Nanobody variants against a DUF47 domain-containing protein

The starting design is a 121-residue nanobody that sets all three of its complementarity-determining regions (CDRs) against a largely helical surface of its target, a DUF47 domain-containing protein from Hyphomicrobiales. All structures and outcomes here come from computation, not measurement.

Target sequence: MDVKYPNARGHFFSAVRTLATSSDSIQTRLIEASDSILAVTLDEFEGDIELKIKFARILDLLAVDRDDIEIAAVENAAHMSDIDAIKLAELICEFFYDLW

Starting design: QVQLQESGGGLVQAGGSLRLSCTTSGFTSSSYYMSWFRQAPGEEREFVGAIFVALGYTDYADSVKGRFTISRDNAKNTFYLQMNSLKTEDTAVYYCARPGGLDNIDEPYVWGQGTQVTVSS

Modelled complex:
């Protein structure tokens, strides 16, 4: 039985687990989750343009500068309002659901 | 507020070429994504192709692979759709689009006005 999206499923599970179970601020939880999210590549979603678009949106919202996406994600998440951080966390959870 | 403006549409003979432009304004930072869609009369809007800038990756609908190319200029404010070997079935209004940002989180896409491409036989 082939598992669909095994790398993405694993990394997004780690991201969602961090968002759901950490006692830190939502901004800190997004920073921690971003390490797992940035380990996912678009190549895994070959054949599903809708998943590629949804993933690219999460990347845009986390990290908008290709030169150093990890530093950009940390800086961007740290400065998000609580409301914006919650919206991004919700998109991350929705994407995780879509992987199954 | 992100605004998108397409240009470059027109009438072209089958087998010809055309380059569309999408000029962006209102970005707070570089975008990792831009896409092109098209809509023929009486049909639903269909995906044409996309560029994932952060990943150095482009993707195309099967119907346009090998004929269409998406690129971005070095100033990061204009995206191009180069259309070669055009066919009459390529006739449509072409739109550029990207997902909404945090201010527009409930909007899955921000769309341009569209530019008409007509391919005659």
């Amino acid at each position: 039985m082939d598992v669909k999206y095994p790398n993405a499923r694993g990394h997004f599970f780690s991201a969602v687990r961090t968002l759901a179970t950490s006692s830190d601020s939502i901004q800190t939880r997004l920073i921690e989750a971003s390490d797992s999210i940035l380990a996912v590549t678009l190549d895994e979603f070959e054949g599903d343009i809708e998943l590629k678009i949804k993933f690219a949106r999460i990347l845009d919202l986390l990290a908008v500068d290709r030169d150093d996406i990890e530093i950009a994600a940390v800086e961007n998440a740290a400065h998000m309002s609580d409301i914006d951080a919650i919206k991004l966390a919700e998109l991350i959870c929705e994407f995780f659901y879509d992987l199954w | 507020q992100v605004q998108l403006q397409e240009s470059g549409g027109g009438l072209v003979q089958a087998g010809g070429s055309l380059r569309l432009s999408c000029t962006t304004s209102g970005f707070t930072s570089s975008s990792y994504y831009m896409s092109w869609f098209r809509q023929a009369p009486g049909e639903e809007r269909e995906f044409v192709g996309a560029i994932f800038v952060a990943l150095g990756y482009t993707d195309y609908a099967d119907s346009v692979k090998g004929r269409f190319t998406i690129s971005r200029d070095n100033a990061k404010n204009t995206f191009y759709l180069q259309m070669n070997s055009l066919k009459t079935e390529d006739t449509a209004v072409y739109y550029c689009a990207r997902p909404g940002g945090l201010d527009n989180i409930d909007e899955p896409y921000v769309w341009g006005q569209g530019t008409q491409v007509t391919v005659s036989s």

Numbering is sequential along each chain and follows no antibody scheme. CDR1 lies across target Ile53, Ala56, Asp60 and the loop around Asp65, while CDR2 meets target Leu42 and Lys52. CDR3 makes backbone hydrogen bonds to target Arg57 and extends to Leu61, Asp84, Lys87 and Leu91. Each step alters the current lead, the best binder so far, and is compared with it.

The first step makes the replacements Tyr33Leu/Gly56Ser/Tyr57Phe, which are predicted to stabilize binding and are all carried forward. Binder Tyr33 rests on target Ile53 and Ala56, whereas the smaller leucine keeps only Ala56. Binder Phe57 stays on target Leu42 but, lacking a hydroxyl, trades a hydrogen bond to Lys52 for packing. Binder position 56 makes no steady contact either way. This step alone cannot apportion the gain.

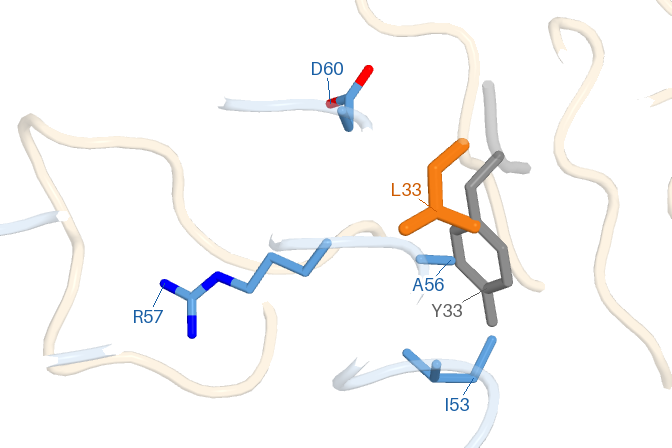
Tyr33Leu, with the old side chain in gray, the new one in orange, and target Ile53, Ala56, Arg57 and Asp60 in blue. These views use one predicted model apiece and draw its polar contacts as dashes; the text counts only contacts that most of the models share.

The Phe52Ser/Leu55Lys/Gly101Leu variant looks like neither a better nor a worse binder in the model, so the lead stands. The pose shifts as binder Ser52 gives up the ring's contacts with target Ala56, Leu59 and Asp60. Binder Lys55 leaves target Leu59 and Ile69 for a salt bridge with Asp43, and binder Leu101 gains a backbone hydrogen bond to target Arg57. These polar contacts may offset the lost packing.

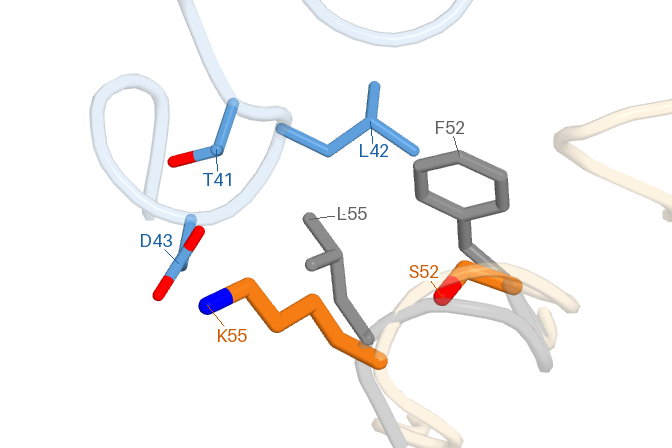
Phe52Ser and Leu55Lys near target Thr41, Leu42 and Asp43, with the old binder laid onto the new pose.

Ser56Gly/Phe57Tyr spares predicted affinity and is not adopted. Binder Tyr57 keeps the packing on target Leu42 and Lys52 and adds hydrogen bonds to Glu46 and Lys52, with no evident benefit. Because this variant differs from the start only by Tyr33Leu yet matches the lead, the leucine appears to account for the earlier gain.

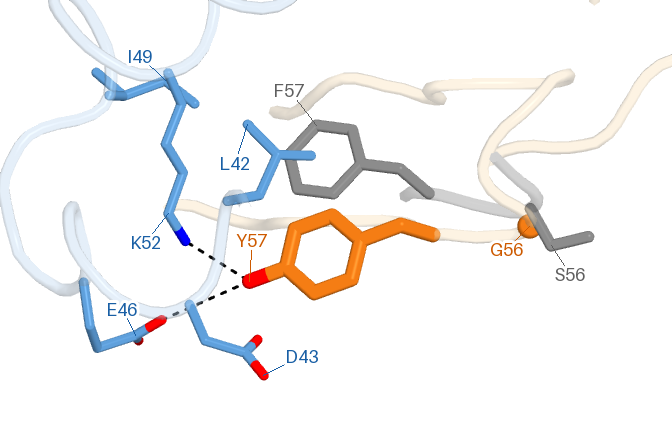
Phe57Tyr and Ser56Gly beside target Leu42, Glu46, Ile49 and Lys52.

When Leu33Tyr/Ser35Thr/Phe57Asp is introduced, modelled binding is essentially unchanged, and the lead is retained. Binder Tyr33 contacts target Ala56, Arg57 and Asp60, while Thr35, like the serine, only grazes target Ile53. Binder Asp57 forms a salt bridge with target Lys52, so an acid seems acceptable here. Binder Phe52 also moves from target Leu59 and Asp60 toward Leu42, Ile49 and Lys52.

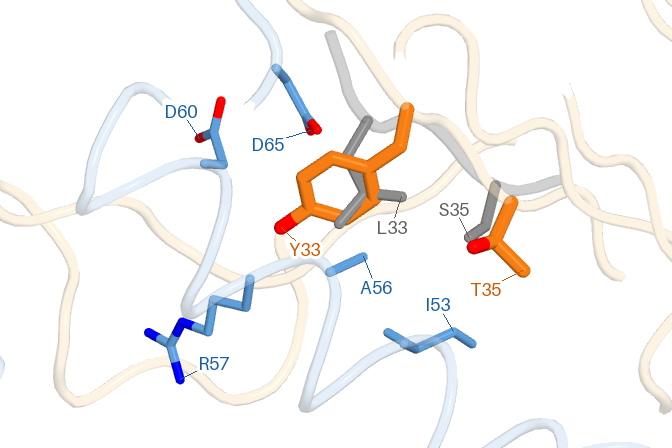
Leu33Tyr and Ser35Thr with target Ile53, Ala56, Arg57 and Asp60.

Set against the current lead, Ser30Arg/Tyr32Ile/Gly100Ala is predicted to bind worse. Binder Arg30 replaces a backbone hydrogen bond to target Asp65 with a salt bridge, and Ile32 settles on target Ala56, Leu59 and Asp60. Binder Ala100 keeps the backbone bond to target Arg57. Binder Phe52 loses target Leu59 and Asp60, but it does so in the preceding neutral variant too, so the contacts offer no clear cause.

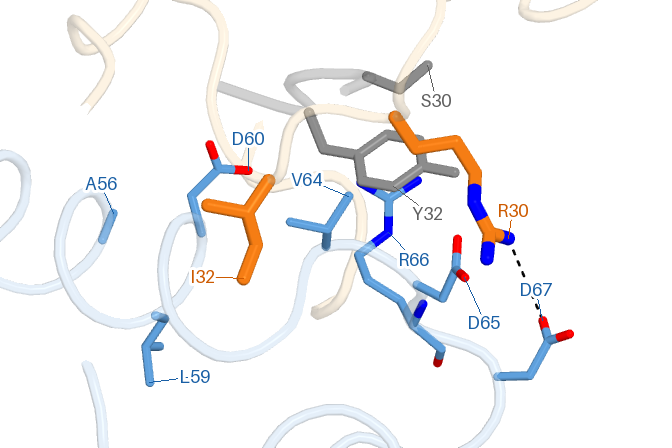
Tyr32Ile and Ser30Arg near target Ala56, Leu59, Asp60 and Asp65.

For Ala50Val/Gly100Asp, the computed verdict is destabilized binding. Binder position 50 remains at the edge of target Ile53. Binder Asp100 loses the glycine's backbone hydrogen bond to target Arg57, and the salt bridge from binder Arg98 to target Asp60 disappears. An acid might seem a natural partner for arginine, but here it may disturb the loop that presents the backbone.

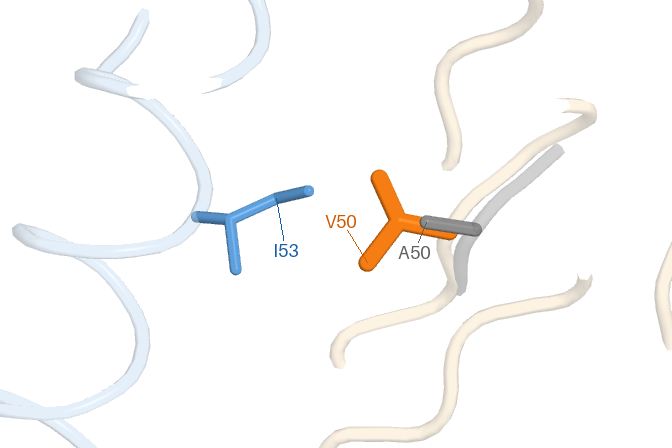
Ala50Val next to target Ile53.

The Tyr32Arg/Asp59Ser/Gly101Met variant looks like a worse binder than the current lead in the prediction. Binder Arg32 pairs with target Asp60 as binder Arg98 loses that partner, so one salt bridge merely replaces another. Binder Ser59 forfeits the aspartate's bridge to target Lys52, a loss that new packing between binder Met101 and target Leu61 may not repay.

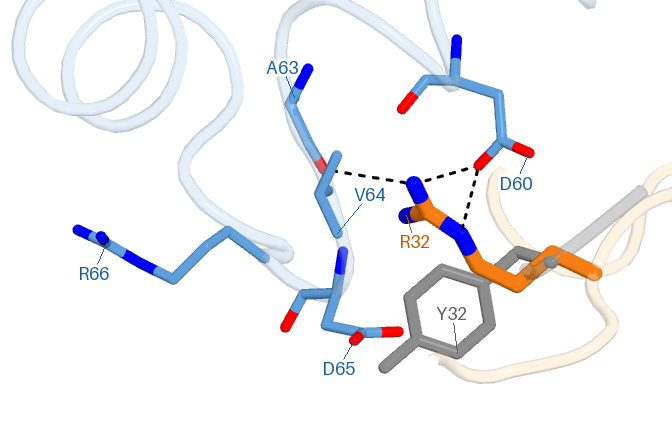
Tyr32Arg with target Asp60, Ala63 and Asp65.

Tyr109Leu leaves expected affinity about the same and is not kept. The leucine sits against target Ile53, which the tyrosine only brushes. Elsewhere, binder Tyr32 gains contacts with target Leu59 and Asp60 as binder Phe52 loses them. Position 109 appears to accept either an aromatic or an aliphatic side chain.

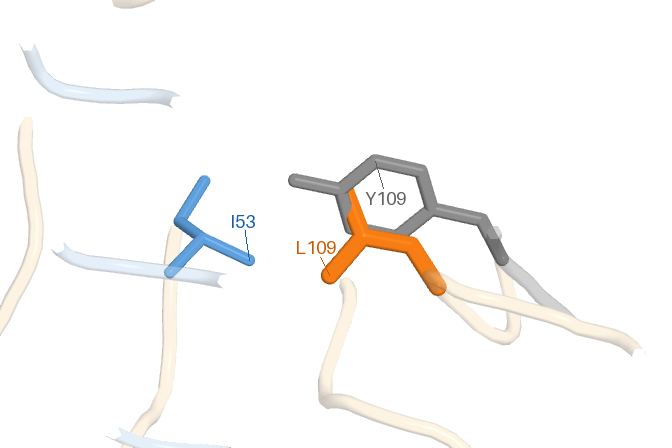
Tyr109Leu beside target Ile53.

When Leu33Tyr alone is introduced into the current lead, predicted binding is greatly weakened. Both residues touch target Ala56, but with tyrosine, binder Phe52, Phe57 and Asp59 lose their packing on target Ala56, Lys52 and Ile49, respectively. The larger ring may crowd CDR2. Since the same tyrosine is tolerated alongside Ser35Thr/Phe57Asp, its cost seems to depend on its surroundings.

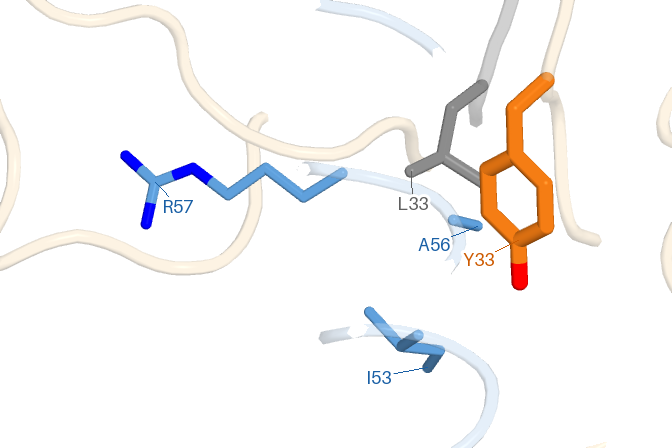
Leu33Tyr with target Ile53, Ala56 and Arg57.

The computed binding of Tyr32Asn/Phe52Asp/Gly100Ala is judged far worse than the lead's. The variant cannot be placed reliably on the target, so its contacts are unknown. In the lead, binder Phe52 covers target Ala56, Leu59 and Asp60, and an aspartate would plausibly suit that nonpolar and acidic patch poorly. None of the three replacements is isolated, however.

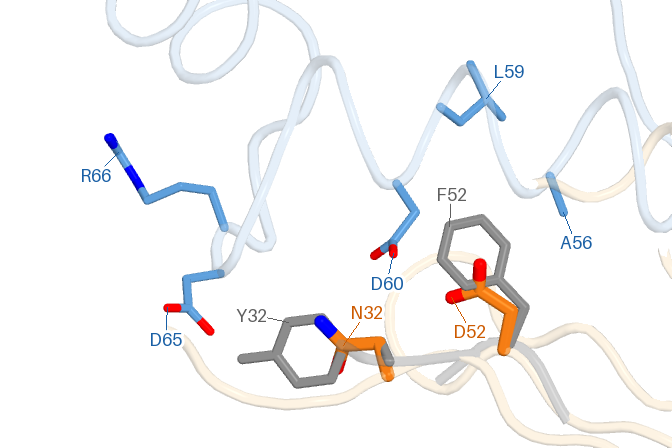
Tyr32Asn and Phe52Asp, laid onto the earlier design's pose, near target Ala56, Leu59, Asp60 and Asp65.

Tyr32Asn/Phe57Tyr is predicted to stabilize binding, and this variant becomes the current lead. Binder Asn32 gives up the tyrosine's packing on target Asp65 and only skims Asp60, Asp65 and Arg66. Binder Tyr57 adds a hydrogen bond to target Lys52. Because Phe57Tyr is neutral when paired with Ser56Gly, a small polar residue beside this charged surface may be the source of the gain, though Tyr32Asn is not tested alone.

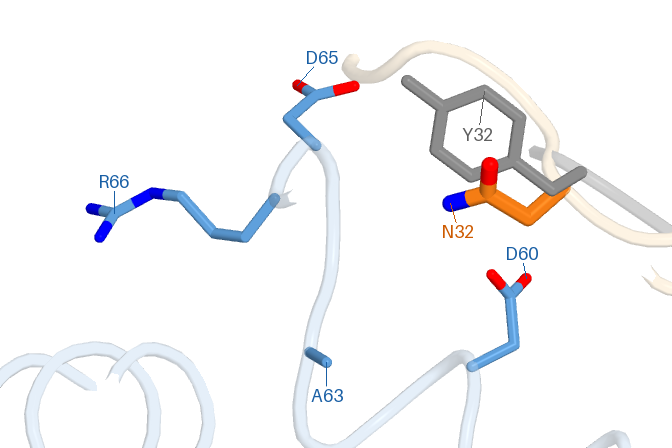
Tyr32Asn near target Asp60, Ala63, Asp65 and Arg66.

In the model, Gly101Ile/Leu102Ile/Ile105Trp looks like a much poorer binder than the new lead. Binder Ile101 finds no steady partner, and Ile102 keeps target Asp84 but loses Leu61. Binder Trp105 reaches target Leu61 as well as Lys87 and Leu91, yet both it and binder Glu107 lose their backbone bonds to target Arg57. Added bulk and branching near the backbone may distort CDR3.

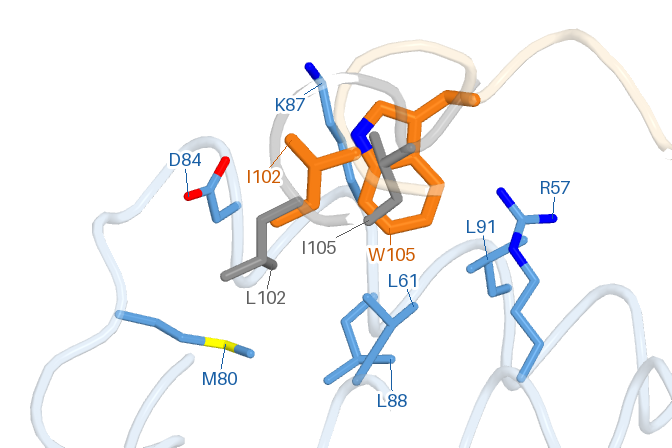
Ile105Trp and Leu102Ile among target Arg57, Leu61, Asp84, Lys87 and Leu91.

Leu102Phe boosts predicted affinity and is carried forward. The leucine contacts target Leu61 and Asp84. The phenylalanine keeps both, extends to target Met80, Lys87 and Leu88, and makes a backbone hydrogen bond to Lys87. The broad ring probably fills this largely nonpolar patch more completely, outweighing the loss of some CDR2 packing on target Ile49 and Ile69.

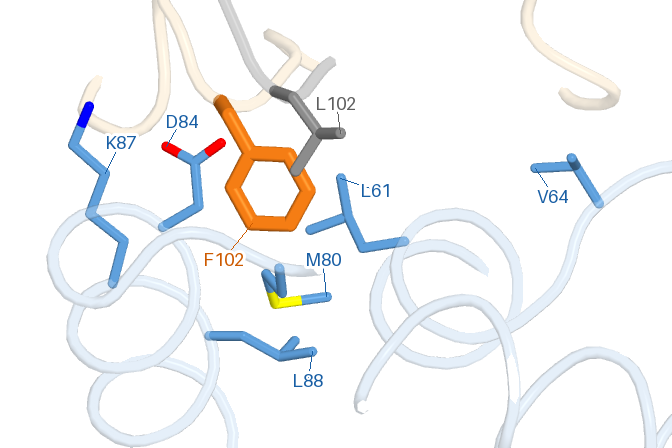
Leu102Phe among target Leu61, Met80, Asp84, Lys87 and Leu88.

With Leu55Phe/Gly100Glu introduced, modelled binding weakens sharply. Binder Phe55 adds target Leu59 to the existing contact with Leu42. Binder Glu100, however, loses the backbone bond to target Arg57, and binder Leu33 comes away from target Ala56. The echo of Gly100Asp suggests that acids fit position 100 badly, although the larger ring at 55 may share the cost.

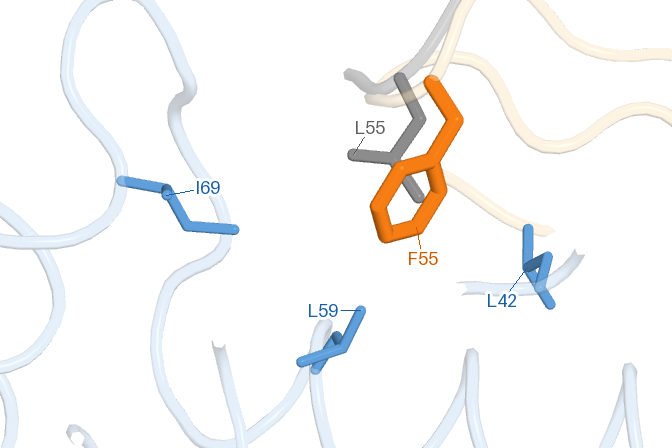
Leu55Phe with target Leu42, Leu59 and Ile69.

Compared with the current lead, Ser31Asn/Gly100Ala/Glu107Arg is expected to bind worse. Binder Asn31 loses the serine's hydrogen bond to target Asp60, although binder Ser30 takes up bonds to that residue. Binder Ala100 and Arg107 both keep their backbone bonds to target Arg57. A positive charge brought near that arginine could be unfavorable, but the contacts do not single out a cause.

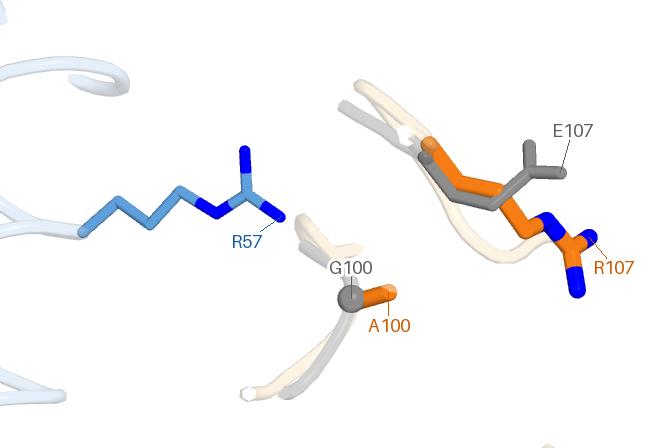
Gly100Ala and Glu107Arg around target Arg57.

Phe102Arg is computed to destabilize binding. The arginine still lies on target Leu61 and Met80 and hydrogen-bonds to the backbone of Leu61 and Asn76, but it abandons Asp84, Lys87 and Leu88. Binder Ile105 also loses target Leu91. This single replacement suggests that new polar bonds do not make up for the ring's coverage of the patch.

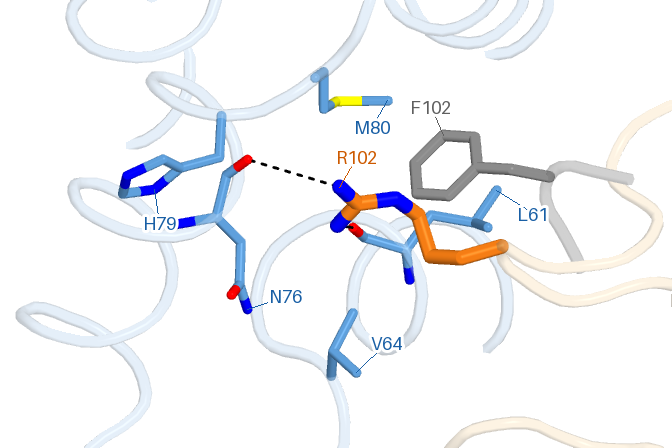
Phe102Arg near target Leu61, Asn76 and Met80, with the old binder laid onto the new pose.

The Ser31Leu/Phe52Tyr/Pro99Glu variant looks like a far worse binder in the prediction. Binder Leu31 loses the hydrogen bond to target Asp60, and Tyr52 exchanges target Leu42 for Leu59 while keeping Ala56. Binder Glu99 gains a salt bridge with target Arg57 and packing on Ile53. Removing the proline may loosen CDR3, and the added hydroxyl may sit poorly on a nonpolar surface, but these effects cannot be separated.

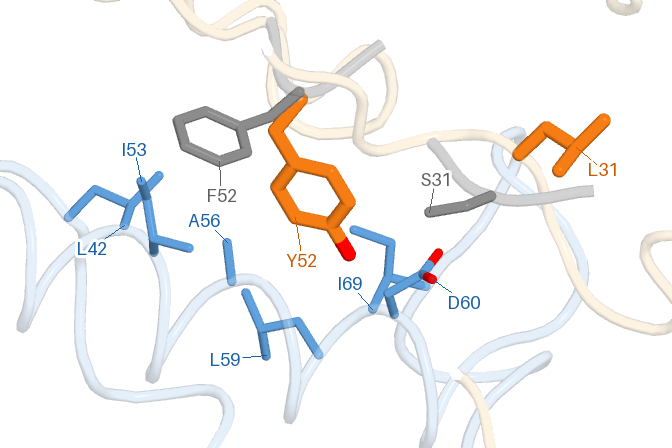
Phe52Tyr and Ser31Leu with target Leu42, Ala56, Leu59 and Asp60.

The best design overall is the lead established by Leu102Phe. It differs from the start by Tyr32Asn/Tyr33Leu/Gly56Ser/Leu102Phe and is predicted to bind far better, with a confidently modelled interface.

Final design: QVQLQESGGGLVQAGGSLRLSCTTSGFTSSSNLMSWFRQAPGEEREFVGAIFVALSYTDYADSVKGRFTISRDNAKNTFYLQMNSLKTEDTAVYYCARPGGFDNIDEPYVWGQGTQVTVSS

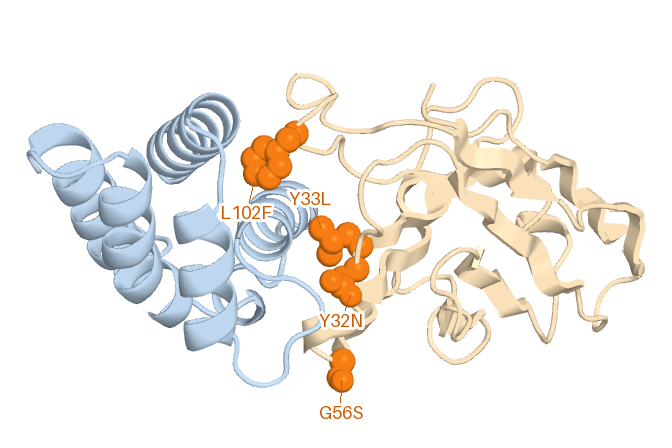
The final complex, with the target in pale blue, the binder in pale orange and the side chains that differ from the start as orange spheres.

Against this target, the predictions most clearly favor two nonpolar side chains of the right size: a phenylalanine at binder position 102, spanning target Leu61, Met80, Asp84, Lys87 and Leu88, and a leucine at position 33 over target Ala56. They also favor a CDR3 that holds target Arg57 through the backbone of binder Gly100, Ile105 and Glu107, with Pro99 alongside. Around this core, small polar residues at binder positions 31 and 32 bond to target Asp60, binder Phe52, Leu55 and Tyr57 cover target Leu42, and binder Asp59 pairs with target Lys52. Binder positions 56, 57 and 109 appear more permissive.

The predictions disfavor arginine at binder position 102 and, without accompanying changes, tyrosine at 33. Every variant that replaces Gly100 also fares worse, though always in combination with other replacements. An extra salt bridge never accompanies a predicted gain here, so the better prospect is well-fitted nonpolar packing that leaves the backbone bonds to target Arg57 intact.